# Mutating a nanobody against a gammaproteobacterial phosphatase

The target was a phosphatase from Gammaproteobacteria, possibly just one domain of the full protein. The site spanned several loops and neighbouring helices, mixing charged side chains with nonpolar ones. The binder was a 112-residue nanobody (VHH). Every structure and binding outcome here came from a prediction model, not from an experiment.

Target sequence: MIRKFSIAITLAILCLSATACGNGGAVNSEAALASGTKNIANPTENIFTSGQPSREEFAALAELGVKHVVNLRPQPEQDWDEAAYVSSLGMQYHSIPVADANDITPANAEKLKQTLQSMGSEPALVHCASGNRVGALIALQHGLESGDVDAAIAEGKRWGLTRLEPVVRNALTK

Starting nanobody: EVQLVESGGGLVQAGGSLRLSCVASGIIDEDGELAWYRQPPGNERDWVATIDGGYANYADSVKGRFTVSRDNAKNTLYLQMNSLEPEDTATYYCWDFVTGIWGQGTLVTVSS

Predicted starting complex, target first:
Amino acid sequence: MIRKFSIAITLAILCLSATACGNGGAVNSEAALASGTKNIANPTENIFTSGQPSREEFAALAELGVKHVVNLRPQPEQDWDEAAYVSSLGMQYHSIPVADANDITPANAEKLKQTLQSMGSEPALVHCASGNRVGALIALQHGLESGDVDAAIAEGKRWGLTRLEPVVRNALTK
Amino acid sequence: EVQLVESGGGLVQAGGSLRLSCVASGIIDEDGELAWYRQPPGNERDWVATIDGGYANYADSVKGRFTVSRDNAKNTLYLQMNSLEPEDTATYYCWDFVTGIWGQGTLVTVSS
Repeated sequence: MIRKFSIAITLAILCLSATACGNGGAVNSEAALASGTKNIANPTENIFTSGQPSREEFAALAELGVKHVVNLRPQPEQDWDEAAYVSSLGMQYHSIPVADANDITPANAEKLKQTLQSMGSEPALVHCASGNRVGALIALQHGLESGDVDAAIAEGKRWGLTRLEPVVRNALTK
Repeated sequence: EVQLVESGGGLVQAGGSLRLSCVASGIIDEDGELAWYRQPPGNERDWVATIDGGYANYADSVKGRFTVSRDNAKNTLYLQMNSLEPEDTATYYCWDFVTGIWGQGTLVTVSS
């Protein structure tokens, strides 16, 4: 009767959970960018932009310390209660509906600017279907403030602007 | 002017497949955001799927069964519908984000 002993060395990887550096208003950008969320980008230290996150991706971002979600998709463009779900994860939900290109307006660009300013340095995700509408509002905001259309478009692209660039250029040259 | 024309609807048995097409004419934003909606008999129009560039989003009710795609050379949006169920019975519409224009719709009937 001989029982062999296998010594399994369990390497207790102390996952340095998010409790290390990066508390308060910061999120580990590398981890958030690796989340798999479509078109995720990090144009500022505390703001991420993306296409539509899955439920699992929202949960992952909440665990990484994201505190706010700004959704540009109107409710009829979704078949679930994103607001209720995001709130259940402990994040604040903000809605700025952009239903079609006619909603890419100075008023909505200003609303997004003020919403982001109200968050201070708290980490936020701003999303729509692909990120394109987010970039469009940001580009419009910057162009209205500076008058420099090319610089505004370049900034919008950092936030996810792609195929809505002509819409923004038209709005800025009127 | 922009026009969107859907086709490919019809009668199909549960578990079957259909492919819907939406042909866009006129000036439309290439690789722009396009979507499929559906209106079940006696109900409101429901979102089904969106494509913007190469990125697609799906309603929970169709994930894993439906695939949206786009052929820019043909100016055509597609909806491949697999594993159809009677609750998929609806008039299906395509929609363009930039213009806000709807197609005329194509009827899909899924018999049990």

Numbering runs sequentially along each chain and follows no antibody scheme. Mutations always refer to the nanobody, and each step was made on the best design so far, called the parent.

## Step 1: N57D + V98L

Binder N57, in CDR2, hydrogen-bonded to the backbone of target A129. Binder V98, in CDR3, only grazed target A101, L164 and V167. Checked in silico, the pair looked like a wash, and the parent stayed.

D57 traded the backbone bond for a salt bridge with target R73 and packing against Q52, while L98 still just brushed A101 and V167. One polar interaction may simply have paid for the other.

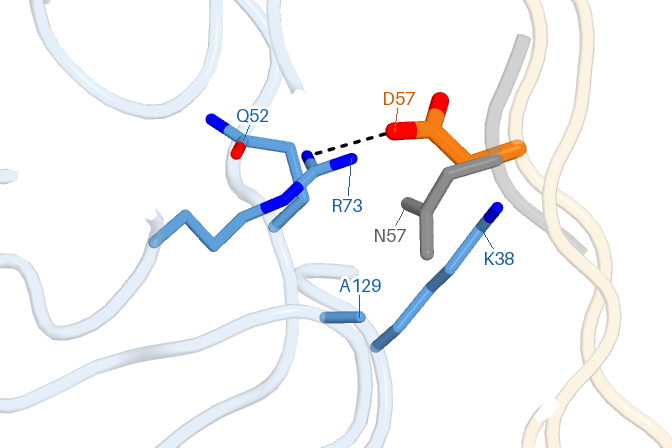
N57D near target K38, Q52, R73 and A129, with the old side chain gray, the new one orange and target residues blue. Here and below, any dashes link polar atoms that lie close in one sampled model; the text goes by what most predictions agree on, which may be fewer bonds.

## Step 2: F97I

Binder F97, in CDR3, lay against target V98, A99, D100, A101, R133 and L164, and its backbone hydrogen-bonded to that of A101. With F97I, the binder was expected to bind far less tightly, so the mutation was dropped.

The model found no reliable binding pose. Isoleucine is hydrophobic too, but it is shorter and branches next to the backbone, so it probably could not cover the same surface as a flat ring.

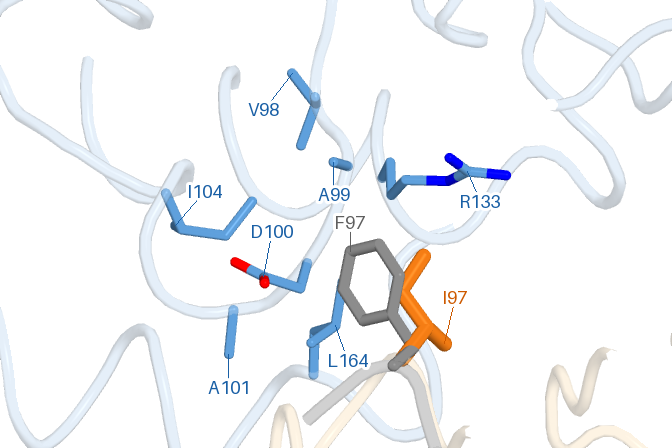
F97I beside target V98 to A101, R133 and L164.

## Step 3: F97N

The same ring, resting between target V98 to A101, R133 and L164, became a small polar amide. Predicted engagement of the target waned sharply, and the parent kept F97.

The complex could not be placed with confidence. Asparagine offers little nonpolar surface, and burying its amide would likely cost hydrogen bonds to water.

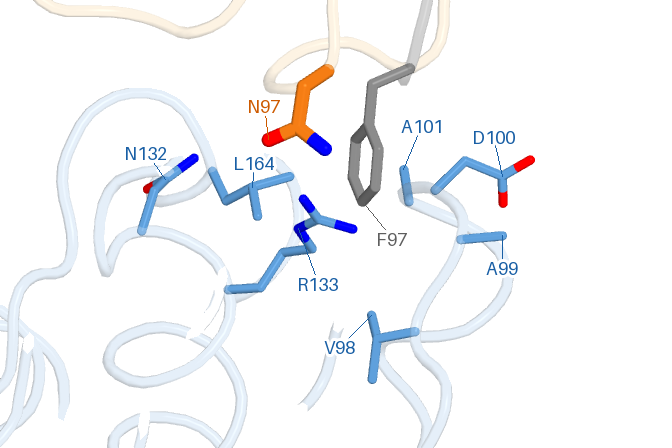
F97N with target A99, D100, A101, N132, R133 and L164.

## Step 4: F97A

Alanine cut binder F97 back to a methyl group, removing the ring that reached target R133 and L164. By prediction, the mutant should bind far less avidly than the parent, and it was discarded.

No trustworthy pose emerged. Alanine can in principle make the same backbone bond to target A101, which suggests that this bond was not enough without side-chain packing.

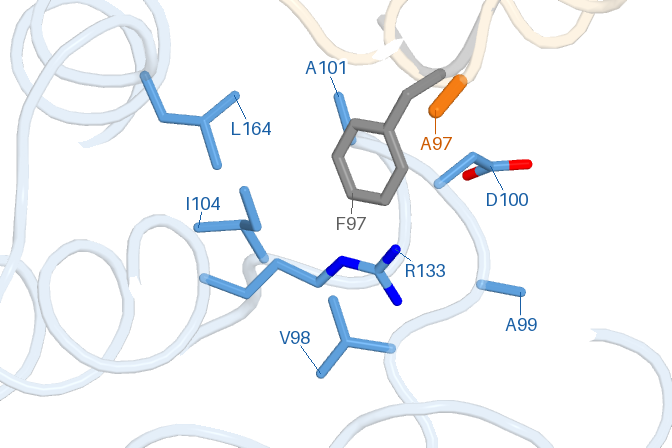
F97A overlaid on the parent's pose, near target V98 to A101, R133 and L164.

## Step 5: Y55W

Binder Y55, in CDR2, leaned on target N39 and hydrogen-bonded to it. In silico, Y55W came out about even with the parent and was not kept.

The indole lost the hydrogen bond but touched target K38 and S130 as well as N39, and binder N57 settled against target Q52. The wider contact may have offset the missing bond.

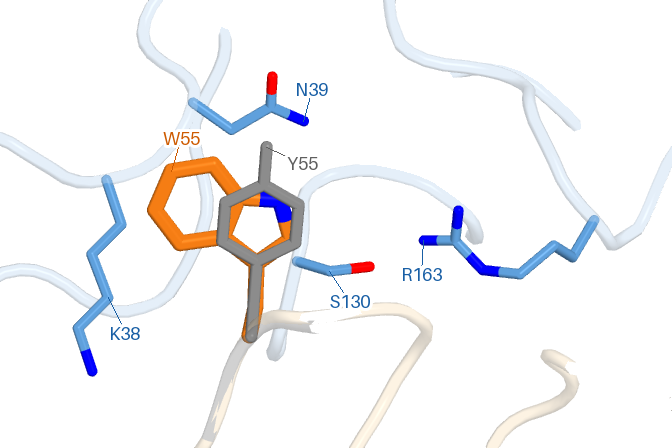
Y55W among target K38, N39, S130 and R163.

## Step 6: A59R + F97L

Binder A59, in CDR2, sat against target D79, while F97 occupied its patch around target A101, R133 and L164. With both mutations, the binder was expected to bind much less tightly, and neither was carried forward.

R59 touched D79 without forming a salt bridge, and binder S61 lost its backbone bond to that residue. L97 kept the A101 backbone bond and contact with D100, R133 and L164, but no longer packed against target V98, A99 or A101. Reduced packing was a plausible cause, though this step could not separate the mutations.

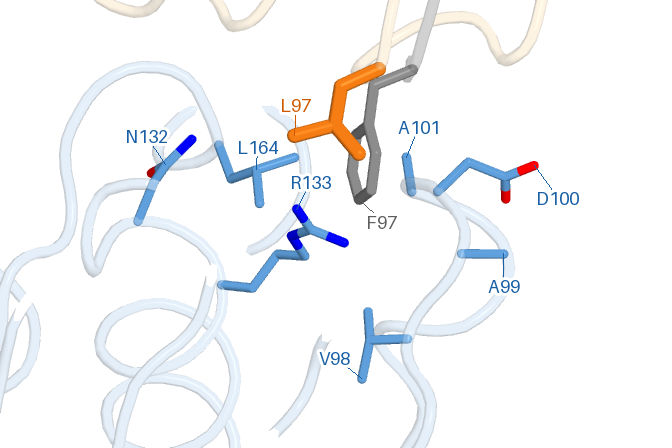
F97L next to target V98 to A101, R133 and L164.

## Step 7: D31E

Binder D31, in CDR1, rested against target R163 and hydrogen-bonded to it through the binder backbone. Modelled engagement persisted essentially unchanged with D31E, so the parent stayed.

The longer glutamate kept those contacts and added a salt bridge to R163, but binder Y55 lost its hold on target N39. The changes may have cancelled. R163 also already paired with binder D52, so another acid may have had little to add.

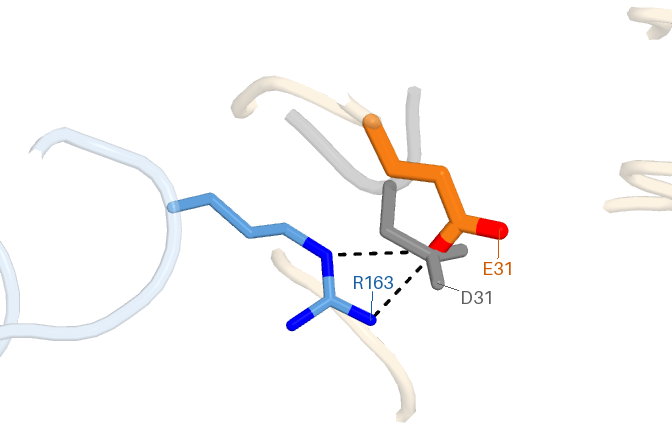
D31E alongside target R163.

## Step 8: A56T

Binder A56, in CDR2, hydrogen-bonded to target K38 through its backbone. The A56T mutant was predicted to bind more avidly and became the new parent.

T56 made the same bond, and the gains appeared next door: binder Y55 now packed against target S130, and binder N57 against Q52. Threonine's branched side chain may have steadied the loop in a better-fitting shape.

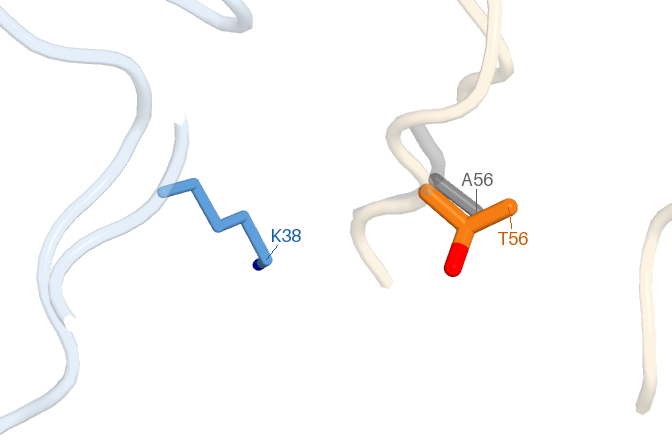
A56T beside target K38.

## Step 9: V98I

Binder V98 made only glancing contact with target A101, L164 and V167. Checked in silico, V98I looked like a wash, and valine stayed.

Isoleucine skimmed the same residues. The position seemed to lie at the rim of the nonpolar patch, where an extra carbon buried little.

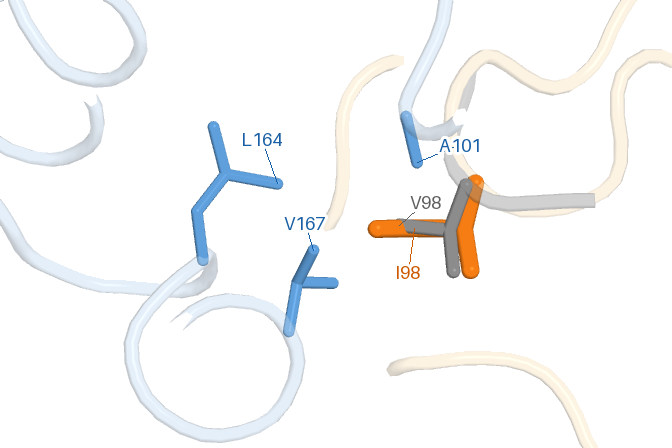
V98I near target A101, L164 and V167.

## Step 10: W95S + V98K

Binder W95, in CDR3, lay against target A99, and binder V98 brushed A101, L164 and V167. With this pair, binding was expected to be far weaker, and both mutations were dropped.

S95 had no stable target contact, while K98 packed against V167. Elsewhere, binder Y55, N57 and S61 lost contacts with target S130, Q52 and D79, respectively. Removing the large indole could have undermined CDR3, and a charge beside nonpolar residues could have hurt too, but neither was tested alone.

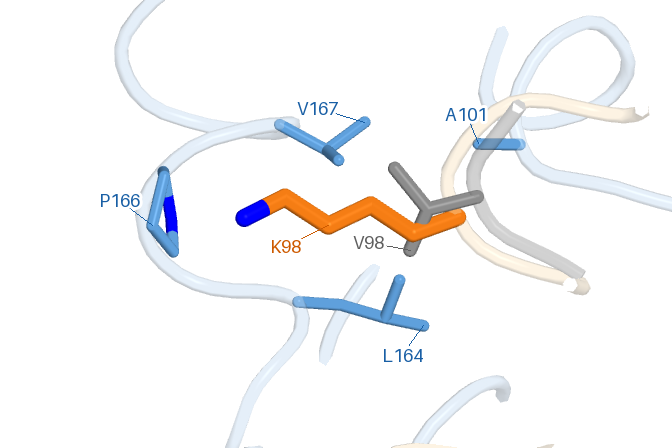
V98K with target A101, L164, P166 and V167.

## Step 11: F97L

Leucine was now tried by itself, replacing the ring that contacted target A99, D100, A101, R133 and L164. Predicted engagement fell steeply, so F97 remained.

L97 retained the A101 backbone bond but packed only against D100 and L164. Binder Y55 shifted from target N39 toward Q52 and A129, while binder N57 and S61 lost their bonds to target K38 and D79. Leucine alone was thus enough for a large predicted loss, perhaps because a poorer fit in CDR3 shifted the whole nanobody.

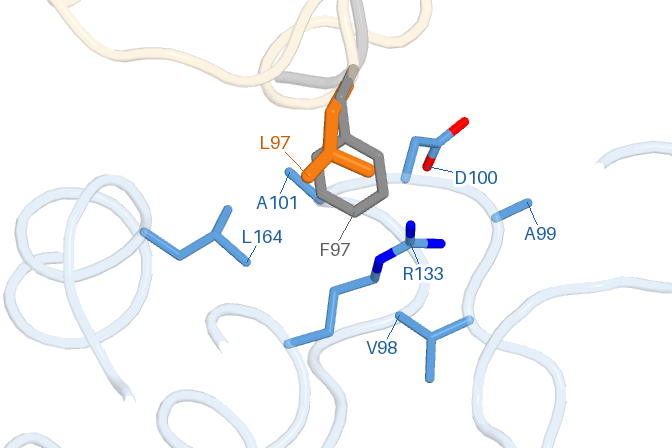
F97L against target V98 to A101, R133 and L164.

## Step 12: F97M

Methionine put a long, flexible side chain where binder F97 bridged target A99 to A101, R133 and L164. According to the model, this mutant should bind much less avidly than the parent, which was retained.

There was no dependable pose to inspect. Methionine approaches phenylalanine in size and hydrophobicity, so the ring's rigid, flat shape probably mattered as well.

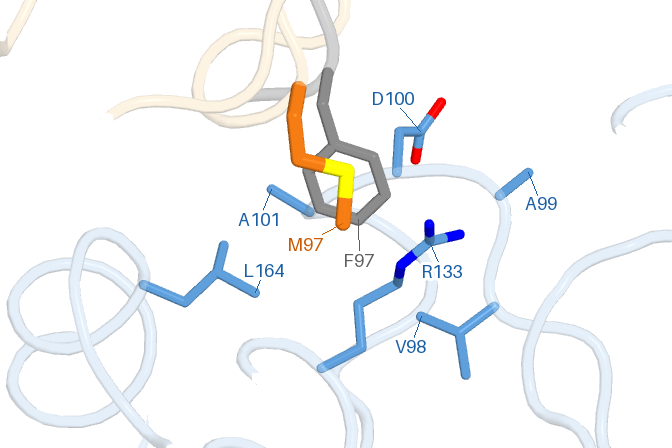
F97M near target V98 to A101, R133 and L164.

## Step 13: F97P

Proline altered both the side chain that packed against target R133 and L164 and the backbone that bonded to target A101. In silico, F97P looked like a major downgrade and was set aside.

The model could not settle on a binding mode. Proline lacks a backbone NH and restricts loop geometry, which may have compounded the loss of the aromatic ring.

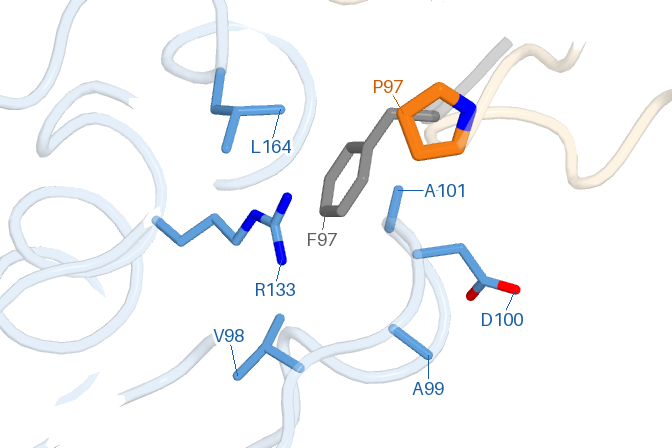
F97P superimposed on the parent's pose, with target V98 to A101, R133 and L164.

## Step 14: Y55H

In this parent, binder Y55 packed against target K38, N39 and S130 and hydrogen-bonded to N39. With Y55H, the binder was expected to bind less tightly, so tyrosine stayed.

H55 kept its bond and packing with N39 but lost K38 and S130, and binder N57 lost its hydrogen bond to K38. The smaller, more polar ring apparently supported this side of the loop less well, even with the N39 bond intact.

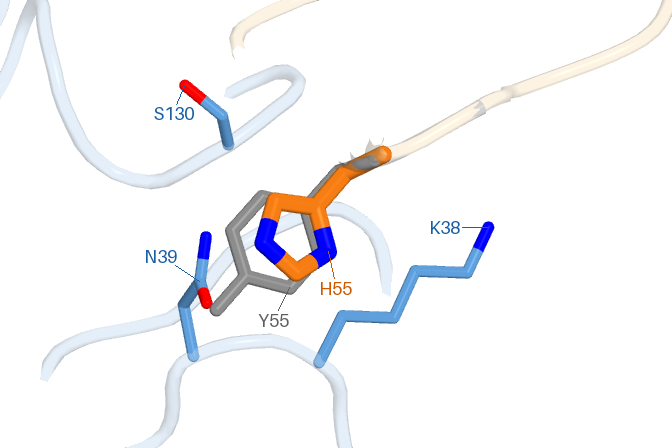
Y55H beside target K38, N39 and S130.

## Step 15: D29E + F97G

Binder D29, in CDR1, touched target R163, and F97 covered the patch from target A99 to A101, R133 and L164. Computed engagement by the double mutant dropped drastically, and it went no further.

No credible pose was obtained. Glycine removed the side chain entirely and probably loosened the loop. Given the earlier results at position 97, that could account for the loss, leaving the effect of D29E unknown.

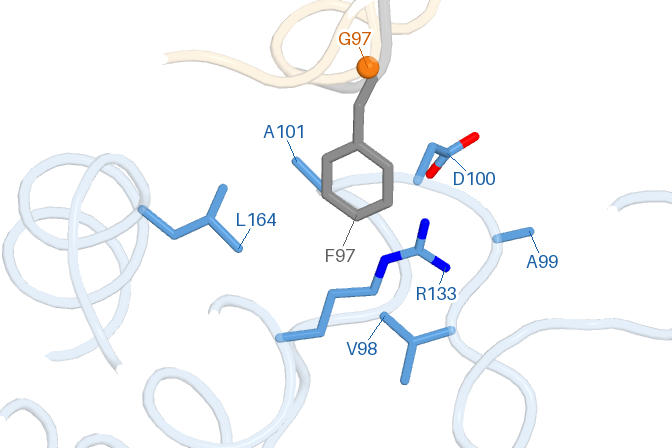
F97G laid onto the parent's pose, near target V98 to A101, R133 and L164.

## Step 16: L34M + Y55V

Binder L34, in CDR1, had no persistent target contact. Binder Y55 touched target K38, N39 and S130, with a hydrogen bond to N39. The double mutant was predicted to bind more avidly and became the parent.

M34 also stayed clear of the target. V55 gave up N39 but kept the packing against K38 and S130 that histidine had lost. A compact nonpolar group may suit the hydrocarbon part of that lysine, or methionine may have adjusted the nanobody's interior. Neither mutation could be credited alone.

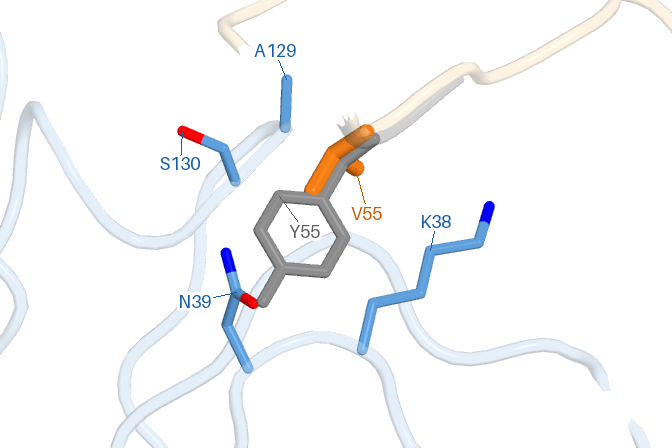
Y55V among target K38, N39, A129 and S130.

## Step 17: N57Q + F97V

Binder N57 hydrogen-bonded to target K38 and the backbone of A129, while F97 still lay against target A99 to A101, R133 and L164. Checked in silico, the pair looked like a severe downgrade, and the parent stood.

The prediction gave no convincing complex. Valine likely shared isoleucine's problem of being short and branched, so the result said little about the longer glutamine at 57.

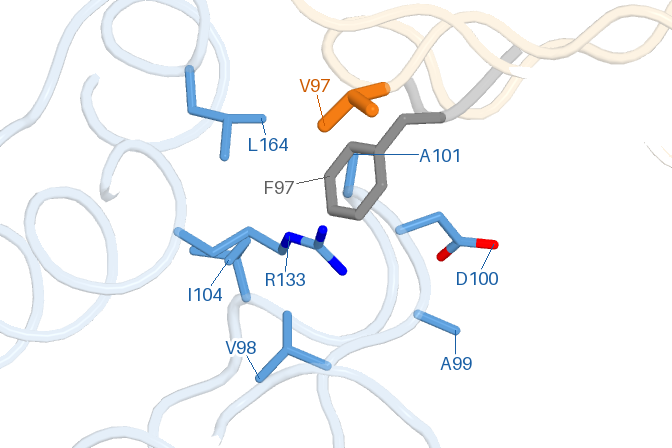
F97V with target V98 to A101, R133 and L164.

## The final design and what this target wants

The best design carried L34M + Y55V + A56T. It was predicted to bind far better than the starting nanobody, with a confidently modelled interface.

Final nanobody: EVQLVESGGGLVQAGGSLRLSCVASGIIDEDGEMAWYRQPPGNERDWVATIDGGVTNYADSVKGRFTVSRDNAKNTLYLQMNSLEPEDTATYYCWDFVTGIWGQGTLVTVSS

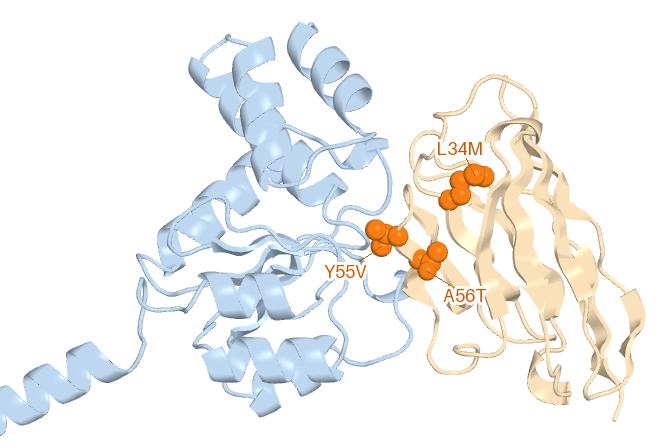
The final complex, with the target pale blue, the binder pale orange and the side chains that differ from the start as orange spheres.

Above all, the predictions favored phenylalanine at binder position 97, against target A99 to A101, R133 and L164. Every replacement tried did far worse, so avoid aliphatic, polar or tiny residues there. Other aromatics went untested. Keep W95 nearby and avoid W95S + V98K. At binder position 98, valine, isoleucine and leucine appeared about equivalent.

In CDR2, the predictions favored threonine at 56 and, together with M34, valine at 55 against target K38 and S130. Histidine at 55 was unfavorable, and a bond to target N39 seemed dispensable. Binder N57 supplied hydrogen bonds to target K38 and A129.

The modelled interface also paired binder acids with target arginines: E33 with R133, D52 with R163 and D60 with R55. Framework W47 packed against target R73, E77 and Q78. These binder positions were never mutated, so their importance is inferred from contacts alone. Extra salt bridges from positions 31 and 57 brought no net predicted gain.